Researcher: The target is a rhodanese domain-containing protein from candidate phyla bacteria, and the binder is an antibody Fv.
Target sequence, possibly one domain of the full protein: MKPKDLKSKITNKEEFILLDVREREEFEPENTIPGAQNMPMGKVFLEAAKGNLPKDKKIITICKKGGRCEIVARELEKKGYDIEHLEGGIDAWKEEAS
Starting heavy and light variable domains, each numbered sequentially along its own chain: VH: EVQLQESGAELMKPGASVKISCKATGYTFTEADMEWIKQRPGHSLEWIGEIRIRSGKTYYNEKVKGKVTFTADASSNTAYMQLSSLTSEDSAVYYCARNYSDDIYWGQGTTLTVSS VL: DIELTQSPATLSVTPGDSVSLSCRASQSIGMNVHWYQQKSHESPRLLIKYAFALVSGIPSRFSGSGSGTDFTLSINSVETEDFGVYFCQQVFRDPSTFGGGTKLDIK

Computed backbone of the complex, before any changes:
Amino acid sequence: MKPKDLKSKITNKEEFILLDVREREEFEPENTIPGAQNMPMGKVFLEAAKGNLPKDKKIITICKKGGRCEIVARELEKKGYDIEHLEGGIDAWKEEAS
Amino acid sequence: EVQLQESGAELMKPGASVKISCKATGYTFTEADMEWIKQRPGHSLEWIGEIRIRSGKTYYNEKVKGKVTFTADASSNTAYMQLSSLTSEDSAVYYCARNYSDDIYWGQGTTLTVSS
Amino acid sequence: DIELTQSPATLSVTPGDSVSLSCRASQSIGMNVHWYQQKSHESPRLLIKYAFALVSGIPSRFSGSGSGTDFTLSINSVETEDFGVYFCQQVFRDPSTFGGGTKLDIK
């Protein structure tokens, strides 16, 4: 999805899980999208294999430029997750006008 | 189809400045970032930095401390790298690389030779 | 800066052989490694993103694996167009850094 689409979902208070798949060292409360949980890409794959990620909720993945989160979304979609990535990542989000 | 066309080879004297261009076609220029990479003969590739085209914000490798300046002109779809105070250490091939969501496409390179 | 060490420096093979190229990071970088191919007088071409993700248009004989400090690029049944130099790049911390390369030569 594009940054505009995610802004609309947040404004409309839609229910979804927001996963920041950057490494822990990259994650700061000020440097992410409000409501995001940090789960590095490698850990997302491990938790999915353990069955610890919900398949009954929409998951939106974010990262810095959109590459990592796209990879996570594509791989988990193959496993039946309702999952989508933020195109252009946090960098594009920050450049989107309100 | 993405294409990055860099400016032609440059032969420069020590102490001069040079501006290398990278003209982009085949994508929306302002939706991607431009990275710059140096390759000297007998050395590994060296990341110089990036410019976020939409915002104009720049990030430089600390090792290039004031040697390099990135600019971009959205009206001509062209990114620029200026190198100042040239020395023989600046002789290398310089690549621009478009980064769109970690899909990275490289230009053909610009050879810079600095000799007296 | 994070140092990447590639080995071997040169690997001589016959078309049809399968090979593995190593990239080792000086500290843990998660999965934050890209792999490139550079042929003589050409620019680098991105093969693998984030240790394992094959780039669209790259032949499936290429694969990547690893996490932490040890990463591998594998080529199953090398073809004549595969000869050249292979680089790894860490994309974990600025400044991004590259390995010294592995030259894949025909035997």
Structures and binding effects alike are computed, not measured, and any of them may be wrong. Does light tyrosine 50 to tryptophan affect how the binder binds the target?

Modeller: Light Tyr50 is in CDR-L2, where it packs against the target's Met41, Arg68 and Ile71. The mutation doesn't appear to matter: predicted binding stays about level with the starting design, which remains the best design so far. Trp50 is modelled against the same three residues, probably because one large aromatic ring can stand in for another here.

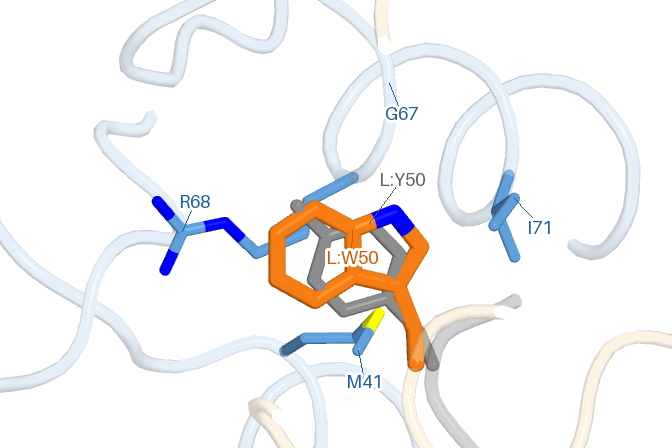
Light tyrosine 50 to tryptophan, with the old side chain in gray, the new one in orange, and the target's Met41, Gly67, Arg68 and Ile71 in blue. Each close-up shows one of several predicted models, with close polar atoms joined by dashes; the description keeps to bonds found in a majority of the models.

Researcher: How does light asparagine 32 to aspartate change affinity for the target?

Modeller: Light Asn32, in CDR-L1, hydrogen-bonds to the target's Glu23. The mutation probably lowers affinity, so Asn32 stays. The model gives no reliable placement for Asp32, but a likely problem is charge: aspartate brings a negative group close to a glutamate that is already negative.

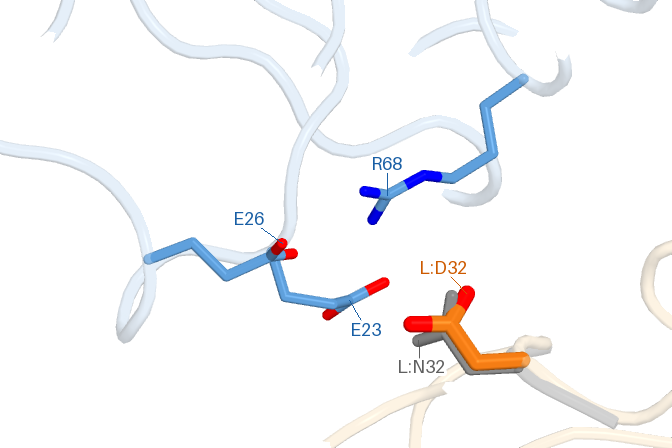
Light asparagine 32 to aspartate, shown with the target's Glu23, Glu26 and Arg68.

Researcher: True or false: light methionine 31 to valine would boost the binder's affinity for the target.

Modeller: Light Met31 is the neighbor of Asn32 in CDR-L1, and it packs against the target's Met41. False; predicted affinity goes down, and the best design so far keeps its methionine. Val31 has no dependable modelled position. Valine is shorter, so it may simply cover less of Met41.

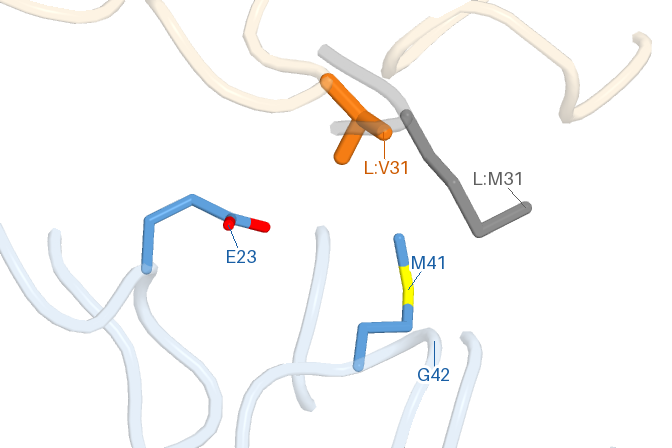
Light methionine 31 to valine, shown with the target's Glu23, Met41 and Gly42.

Researcher: How would heavy arginine 52 to phenylalanine change the binder's engagement with the target?

Modeller: Heavy Arg52, in CDR-H2, has mixed surroundings. It forms a salt bridge with the target's Asp91 but also sits near Lys64 and Lys65, which share its positive charge. The mutation is predicted to weaken engagement, and it is dropped. The pose of Phe52 is uncertain. What is clear is that phenylalanine has no charge with which to pair with Asp91, and that loss may outweigh any relief from the lysines.

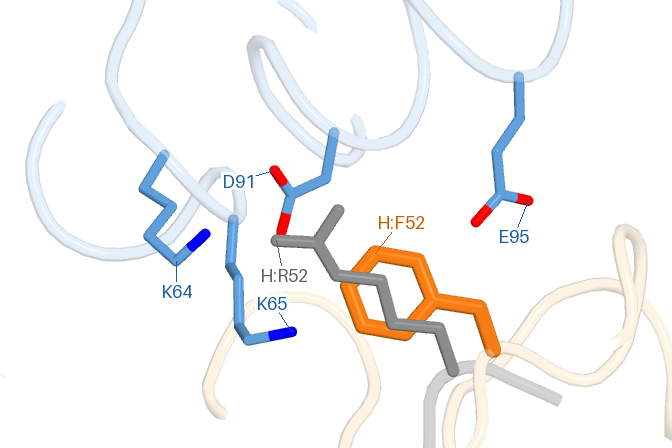
Heavy arginine 52 to phenylalanine, shown with the target's Lys64, Lys65, Asp91 and Glu95.

Researcher: Where does the variant with heavy arginine 52 to tryptophan stand relative to the best design so far?

Modeller: The residue replaced is the same Arg52, with its salt bridge to the target's Asp91 and the two lysines nearby. The variant is predicted to fall far behind, so arginine stays again. Trp52 can't be placed with confidence either. It also lacks the positive charge, and its greater bulk may add to the cost.

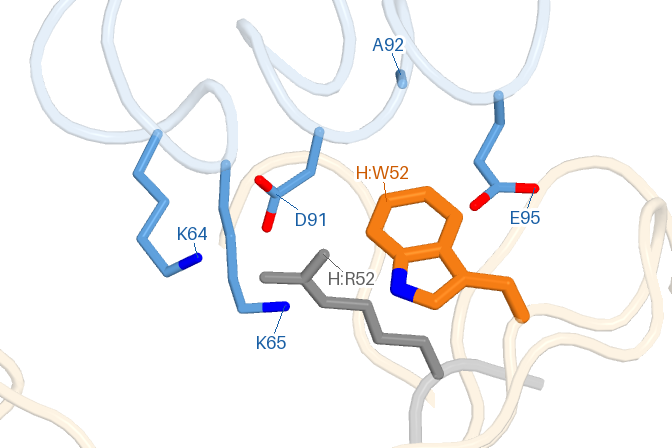
Heavy arginine 52 to tryptophan, shown with the target's Lys64, Lys65, Asp91, Ala92 and Glu95.

Researcher: Tighter or looser binding after heavy aspartate 33 to tyrosine together with heavy serine 55 to aspartate?

Modeller: Heavy Asp33, in CDR-H1, forms a salt bridge with the target's Lys65 while lying near the like-charged Asp91. Heavy Ser55, in CDR-H2, makes only slight contact with Glu95. The prediction is looser, and neither mutation is kept. Both new side chains lack a trustworthy pose. Asp55 would put a negative charge near Glu95, which is a plausible cost, but this round can't separate the two mutations.

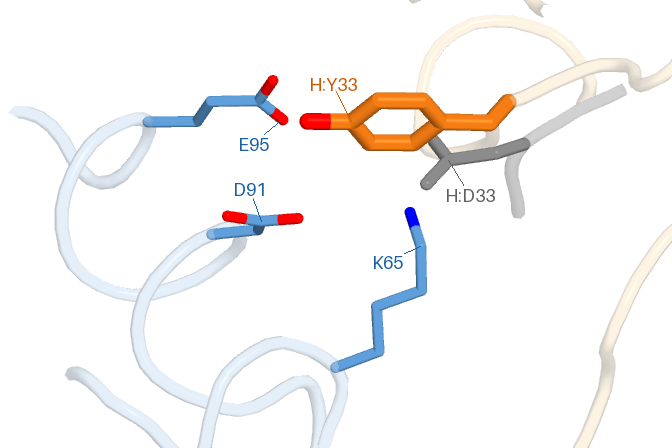
Heavy aspartate 33 to tyrosine, with the variant laid onto the earlier design's pose and the target's Lys65, Asp91 and Glu95 drawn.

Researcher: Do heavy aspartate 102 to glutamate and light phenylalanine 52 to tyrosine, made together, affect how the binder binds the target?

Modeller: Heavy Asp102, in CDR-H3, packs on the target's Gly67 and its side chain hydrogen-bonds to that residue's backbone. Light Phe52, in CDR-L2, packs on Phe45, Ile71 and Glu75. The pair does seem to matter: binding is predicted to weaken greatly, and both original residues stay. Neither replacement is placed confidently. Glutamate is longer than aspartate, and tyrosine brings a polar hydroxyl to a largely greasy patch. Either could hurt, and the blame can't be divided.

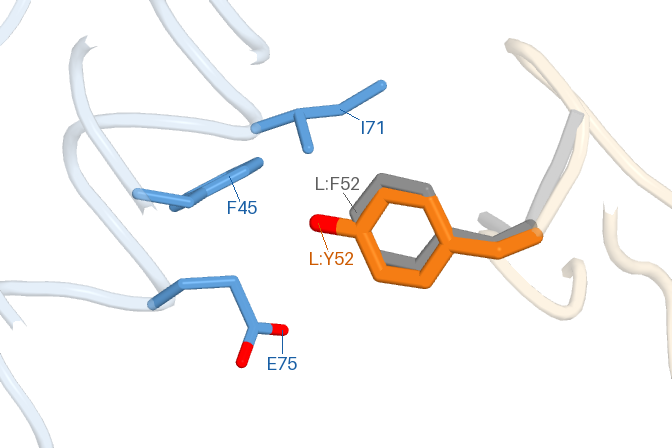
Light phenylalanine 52 to tyrosine, shown with the target's Phe45, Ile71 and Glu75.

Researcher: How does light glycine 30 to phenylalanine change affinity for the target?

Modeller: Light Gly30, in CDR-L1, has no side chain and only grazes the target's Glu23. The mutation probably raises affinity, so Phe30 is carried forward in a new best design so far. It now packs on Glu23 and Glu25, and the likely gain is contact surface where glycine offers almost none. Elsewhere, heavy Arg54 moves its salt bridge from Glu95 to Glu96, heavy Ser55 packs on Glu95, and heavy Ser101 hydrogen-bonds to the backbone of Gly88. Light Phe52 loses its packing on Glu75.

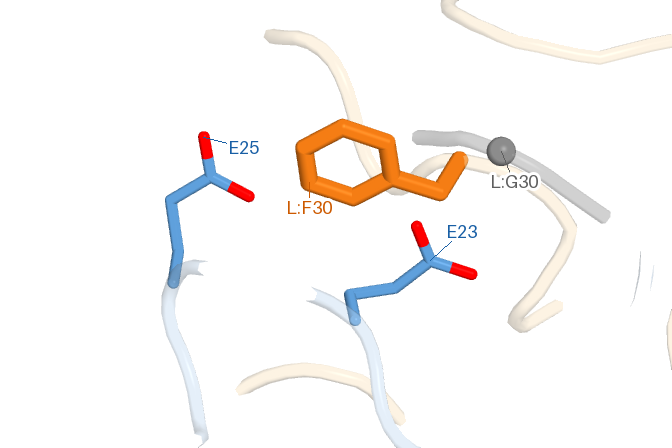
Light glycine 30 to phenylalanine, shown with the target's Glu23 and Glu25.

Researcher: True or false: heavy asparagine 99 to arginine would boost the binder's affinity for the target.

Modeller: Heavy Asn99, in CDR-H3, lightly touches the target's Lys65. False; affinity is predicted to drop sharply, and asparagine stays. Arg99 has no clear modelled pose, but a second positive charge beside Lys65 would probably be repelled.

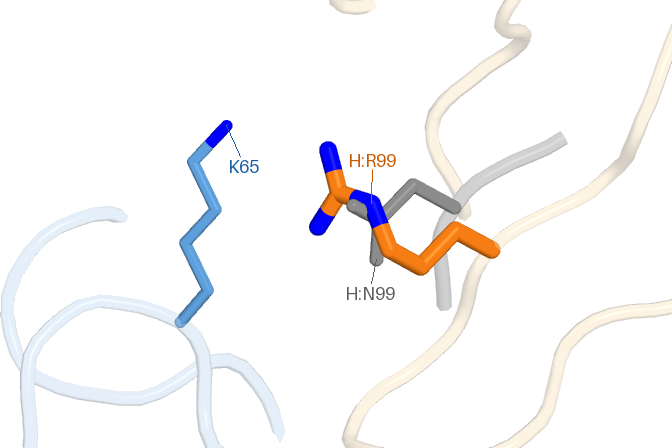
Heavy asparagine 99 to arginine, shown with the target's Lys65.

Researcher: How would heavy aspartate 33 to tyrosine, on its own this time, change the binder's engagement with the target?

Modeller: In the best design so far, heavy Asp33 still has its salt bridge with the target's Lys65. The mutation is predicted to strengthen engagement, and Tyr33 is carried forward alongside light Phe30. It packs on Lys65, so broad aromatic contact may more than repay the lost charge pair. Light Lys49 also gains a salt bridge with Glu70, while heavy Arg54 loses its bridge to Glu96 and heavy Ser55 its packing on Glu95. The earlier, weaker pairing also included Asp55 and lacked Phe30, so the two rounds don't conflict.

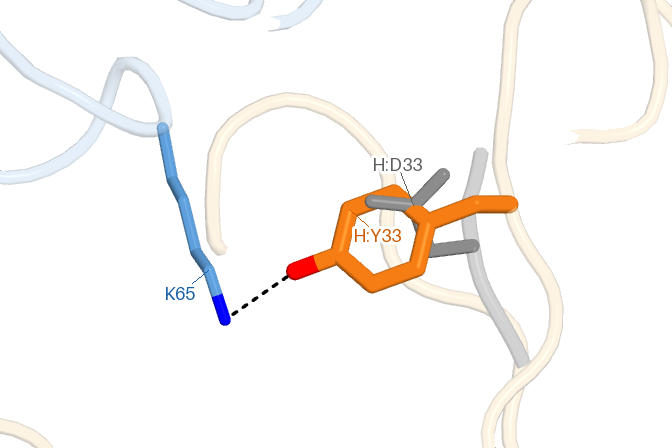
Heavy aspartate 33 to tyrosine, shown with the target's Lys65.

Researcher: Where does the variant with heavy serine 55 to arginine stand relative to the best design so far?

Modeller: Heavy Ser55 now hydrogen-bonds to the target's Glu95 through both its backbone and its side chain. The variant is predicted to be behind, so serine stays. Arg55 packs on Glu95 and its side chain hydrogen-bonds to that residue's backbone. Opposite charges would suggest a good match, so these contacts don't explain the loss.

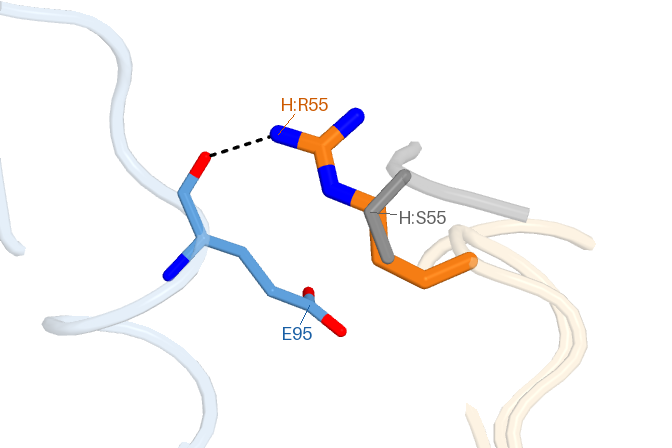
Heavy serine 55 to arginine, shown with the target's Glu95.

Researcher: Tighter or looser binding after light asparagine 32 to aspartate, now tried in the newer design?

Modeller: Here light Asn32 makes only light contact with the target's Glu23 and Arg68. The prediction is much looser, and asparagine is retained. Asp32 does form a salt bridge with Arg68, but light Phe30 loses its packing on Glu25. Repulsion from nearby Glu23 may again be part of the cost, so one attractive charge pair isn't enough to make a mutation favorable.

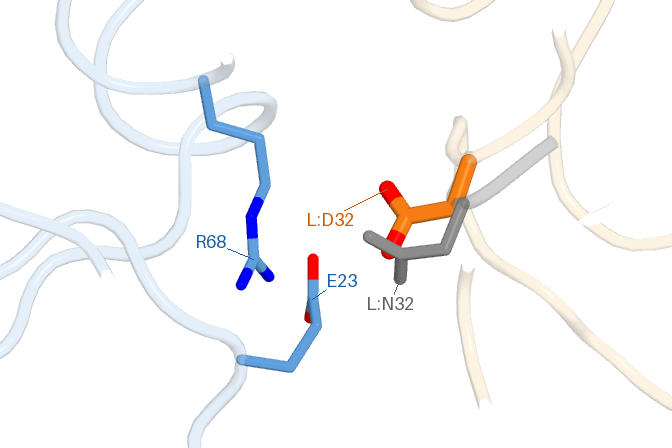
Light asparagine 32 to aspartate in the newer design, shown with the target's Glu23 and Arg68.

Researcher: Do light tyrosine 50 to serine and light phenylalanine 92 to tryptophan, made together, affect how the binder binds the target?

Modeller: Light Tyr50 packs on the target's Gly67, Arg68 and Ile71. Light Phe92, in CDR-L3, packs on Glu23 and Glu26. They seem to: binding is predicted to weaken severely, and neither mutation is kept. Trp92 holds the same contacts as Phe92, whereas Ser50 only skims Met41, Arg68 and Ile71. Losing the ring at position 50 is the likelier cause, though the round doesn't isolate it. Heavy Asp102 also loses its hydrogen bond to the backbone of Gly67, and light Lys49 packs on Ile71 but comes near the like-charged Arg74.

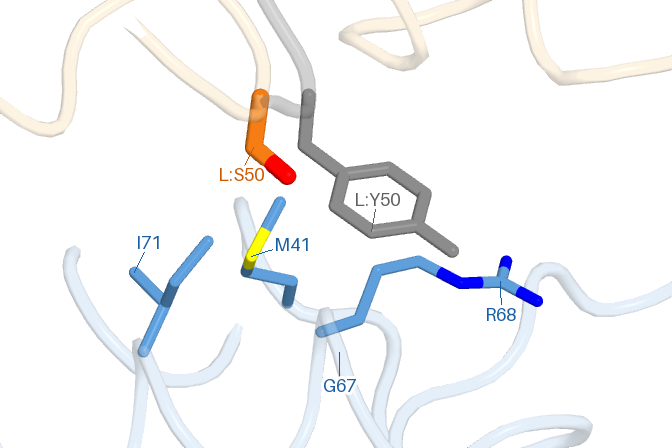
Light tyrosine 50 to serine, shown with the target's Met41, Gly67, Arg68 and Ile71.

Researcher: How does heavy serine 101 to asparagine change affinity for the target?

Modeller: Heavy Ser101, in CDR-H3, uses its side chain to hydrogen-bond to the backbone of the target's Gly88. The mutation probably leaves affinity about unchanged, so the best design so far keeps serine. Asn101 makes the same hydrogen bond and also packs on Gly66. Both residues are small and polar, which may be why they are interchangeable.

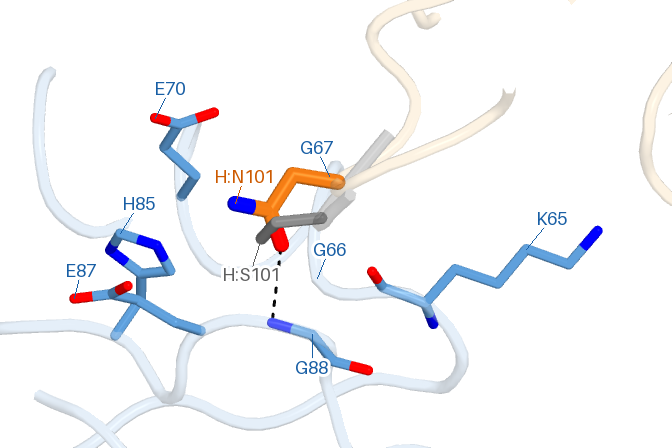
Heavy serine 101 to asparagine, shown with the target's Lys65, Gly66, Gly67, Glu70, His85, Glu87 and Gly88.

Researcher: True or false: heavy serine 101 to tryptophan would boost the binder's affinity for the target.

Modeller: The starting point is the same Ser101, bonded to the backbone of the target's Gly88. False; affinity is predicted to fall steeply, and serine stays. The model finds no convincing position for Trp101. A side chain this large probably doesn't fit where serine and asparagine do.

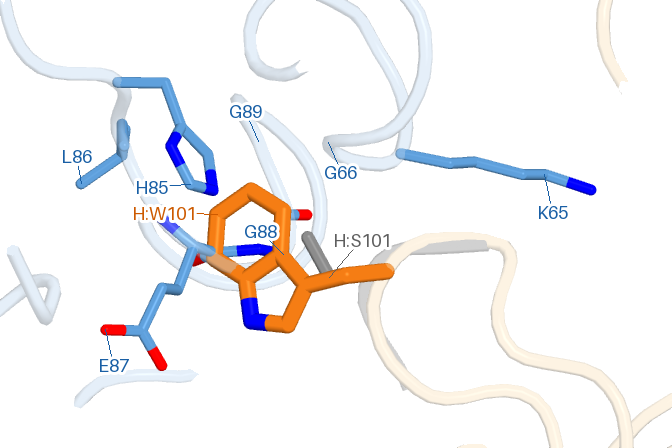
Heavy serine 101 to tryptophan, with the variant laid onto the earlier design's pose and the target's Lys65, Gly66, His85, Leu86, Glu87, Gly88 and Gly89 drawn.

Researcher: How would heavy arginine 54 to asparagine change the binder's engagement with the target?

Modeller: Heavy Arg54, in CDR-H2, packs on the target's Glu95. The mutation is predicted to weaken engagement, so arginine stays for now. Asn54 hardly reaches Glu95. It is shorter and uncharged, so lost contact with the acid is a possible reason, though only a tentative one.

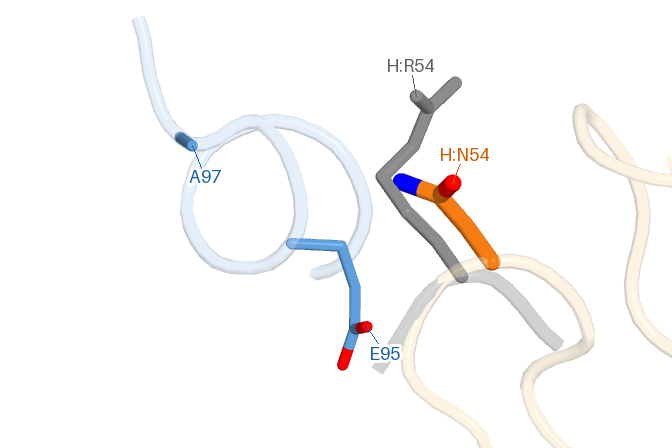
Heavy arginine 54 to asparagine, shown with the target's Glu95 and Ala97.

Researcher: Where does the variant with heavy arginine 54 to proline and light methionine 31 to phenylalanine stand relative to the best design so far?

Modeller: Heavy Arg54 packs on the target's Glu95, and light Met31 packs on Met41. The variant is predicted to be ahead, and both mutations are carried forward. Pro54 makes little contact with Glu95, much like Asn54, so losing that packing need not be decisive. Phe31 still packs on Met41, and its larger ring may help, but the pair can't be split. Heavy Tyr33 now also packs on Asp91 and Glu95, and heavy Asp102 on Lys65. Light Lys49 loses its salt bridge with Glu70, and light Phe52 its packing on Phe45.

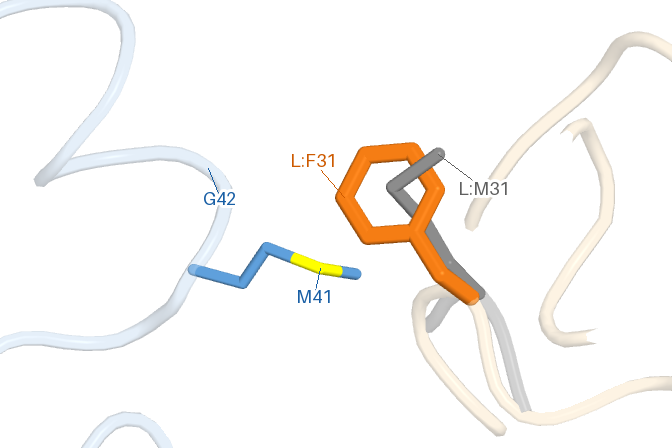
Light methionine 31 to phenylalanine, shown with the target's Met41 and Gly42.

Researcher: With the rounds complete, which design is the overall best?

Modeller: It is this most recent one, predicted to bind far better than the starting design. It carries heavy Tyr33 and Pro54 with light Phe30 and Phe31.
Final heavy and light variable domains: VH: EVQLQESGAELMKPGASVKISCKATGYTFTEAYMEWIKQRPGHSLEWIGEIRIPSGKTYYNEKVKGKVTFTADASSNTAYMQLSSLTSEDSAVYYCARNYSDDIYWGQGTTLTVSS VL: DIELTQSPATLSVTPGDSVSLSCRASQSIFFNVHWYQQKSHESPRLLIKYAFALVSGIPSRFSGSGSGTDFTLSINSVETEDFGVYFCQQVFRDPSTFGGGTKLDIK

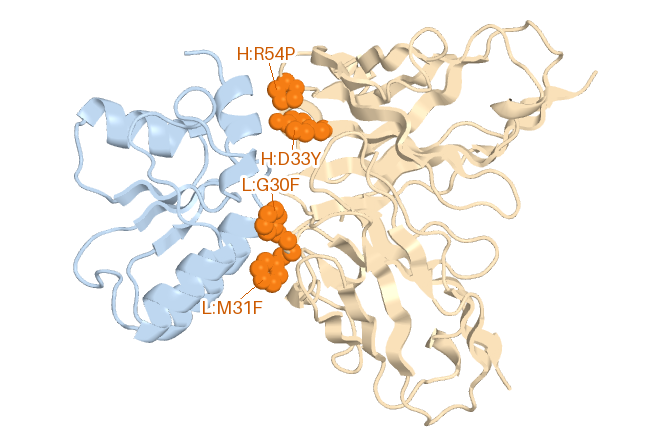
The whole final complex, with the target in pale blue, the binder in pale orange, and the side chains that differ from the start as orange spheres.

Researcher: So what does this target want from a binder?

Modeller: The predictions favor a light chain that is aromatic and greasy around the target's Met41 and Ile71. Position 50 wants a large ring: tryptophan matches tyrosine, while serine appears only in a much weaker pair. Position 31 wants more reach than valine gives, and phenylalanine looks suitable, though it was tested only alongside Pro54. Phe30 and Phe92 pack near the target's acidic Glu23, and Phe30 is a gain on its own. Phe52 is best left alone, since tyrosine there comes only in a failed pair. Position 32 wants a neutral polar residue, because aspartate is unfavorable in both designs tried.

On the heavy chain, charge has to match locally. Glu50 forms a salt bridge with the target's Lys65 and Arg52 with Asp91, and neither aromatic substitute for Arg52 is tolerated. Tyr33 packs on Lys65, Asp91 and Glu95. Position 101 wants something small and polar that can bond to Gly88, not tryptophan. Asp102 bonds to the backbone of Gly67, and its replacement by glutamate is unproven.

The things to avoid are an added positive charge at heavy 99, beside Lys65, and an added negative one at light 32, near Glu23. Heavy Ser55 is also best kept: arginine weakens predicted binding there for no clear reason, and aspartate appears only in a weaker pair. Heavy 54 remains open, with asparagine unfavorable and proline accepted only together with light Phe31.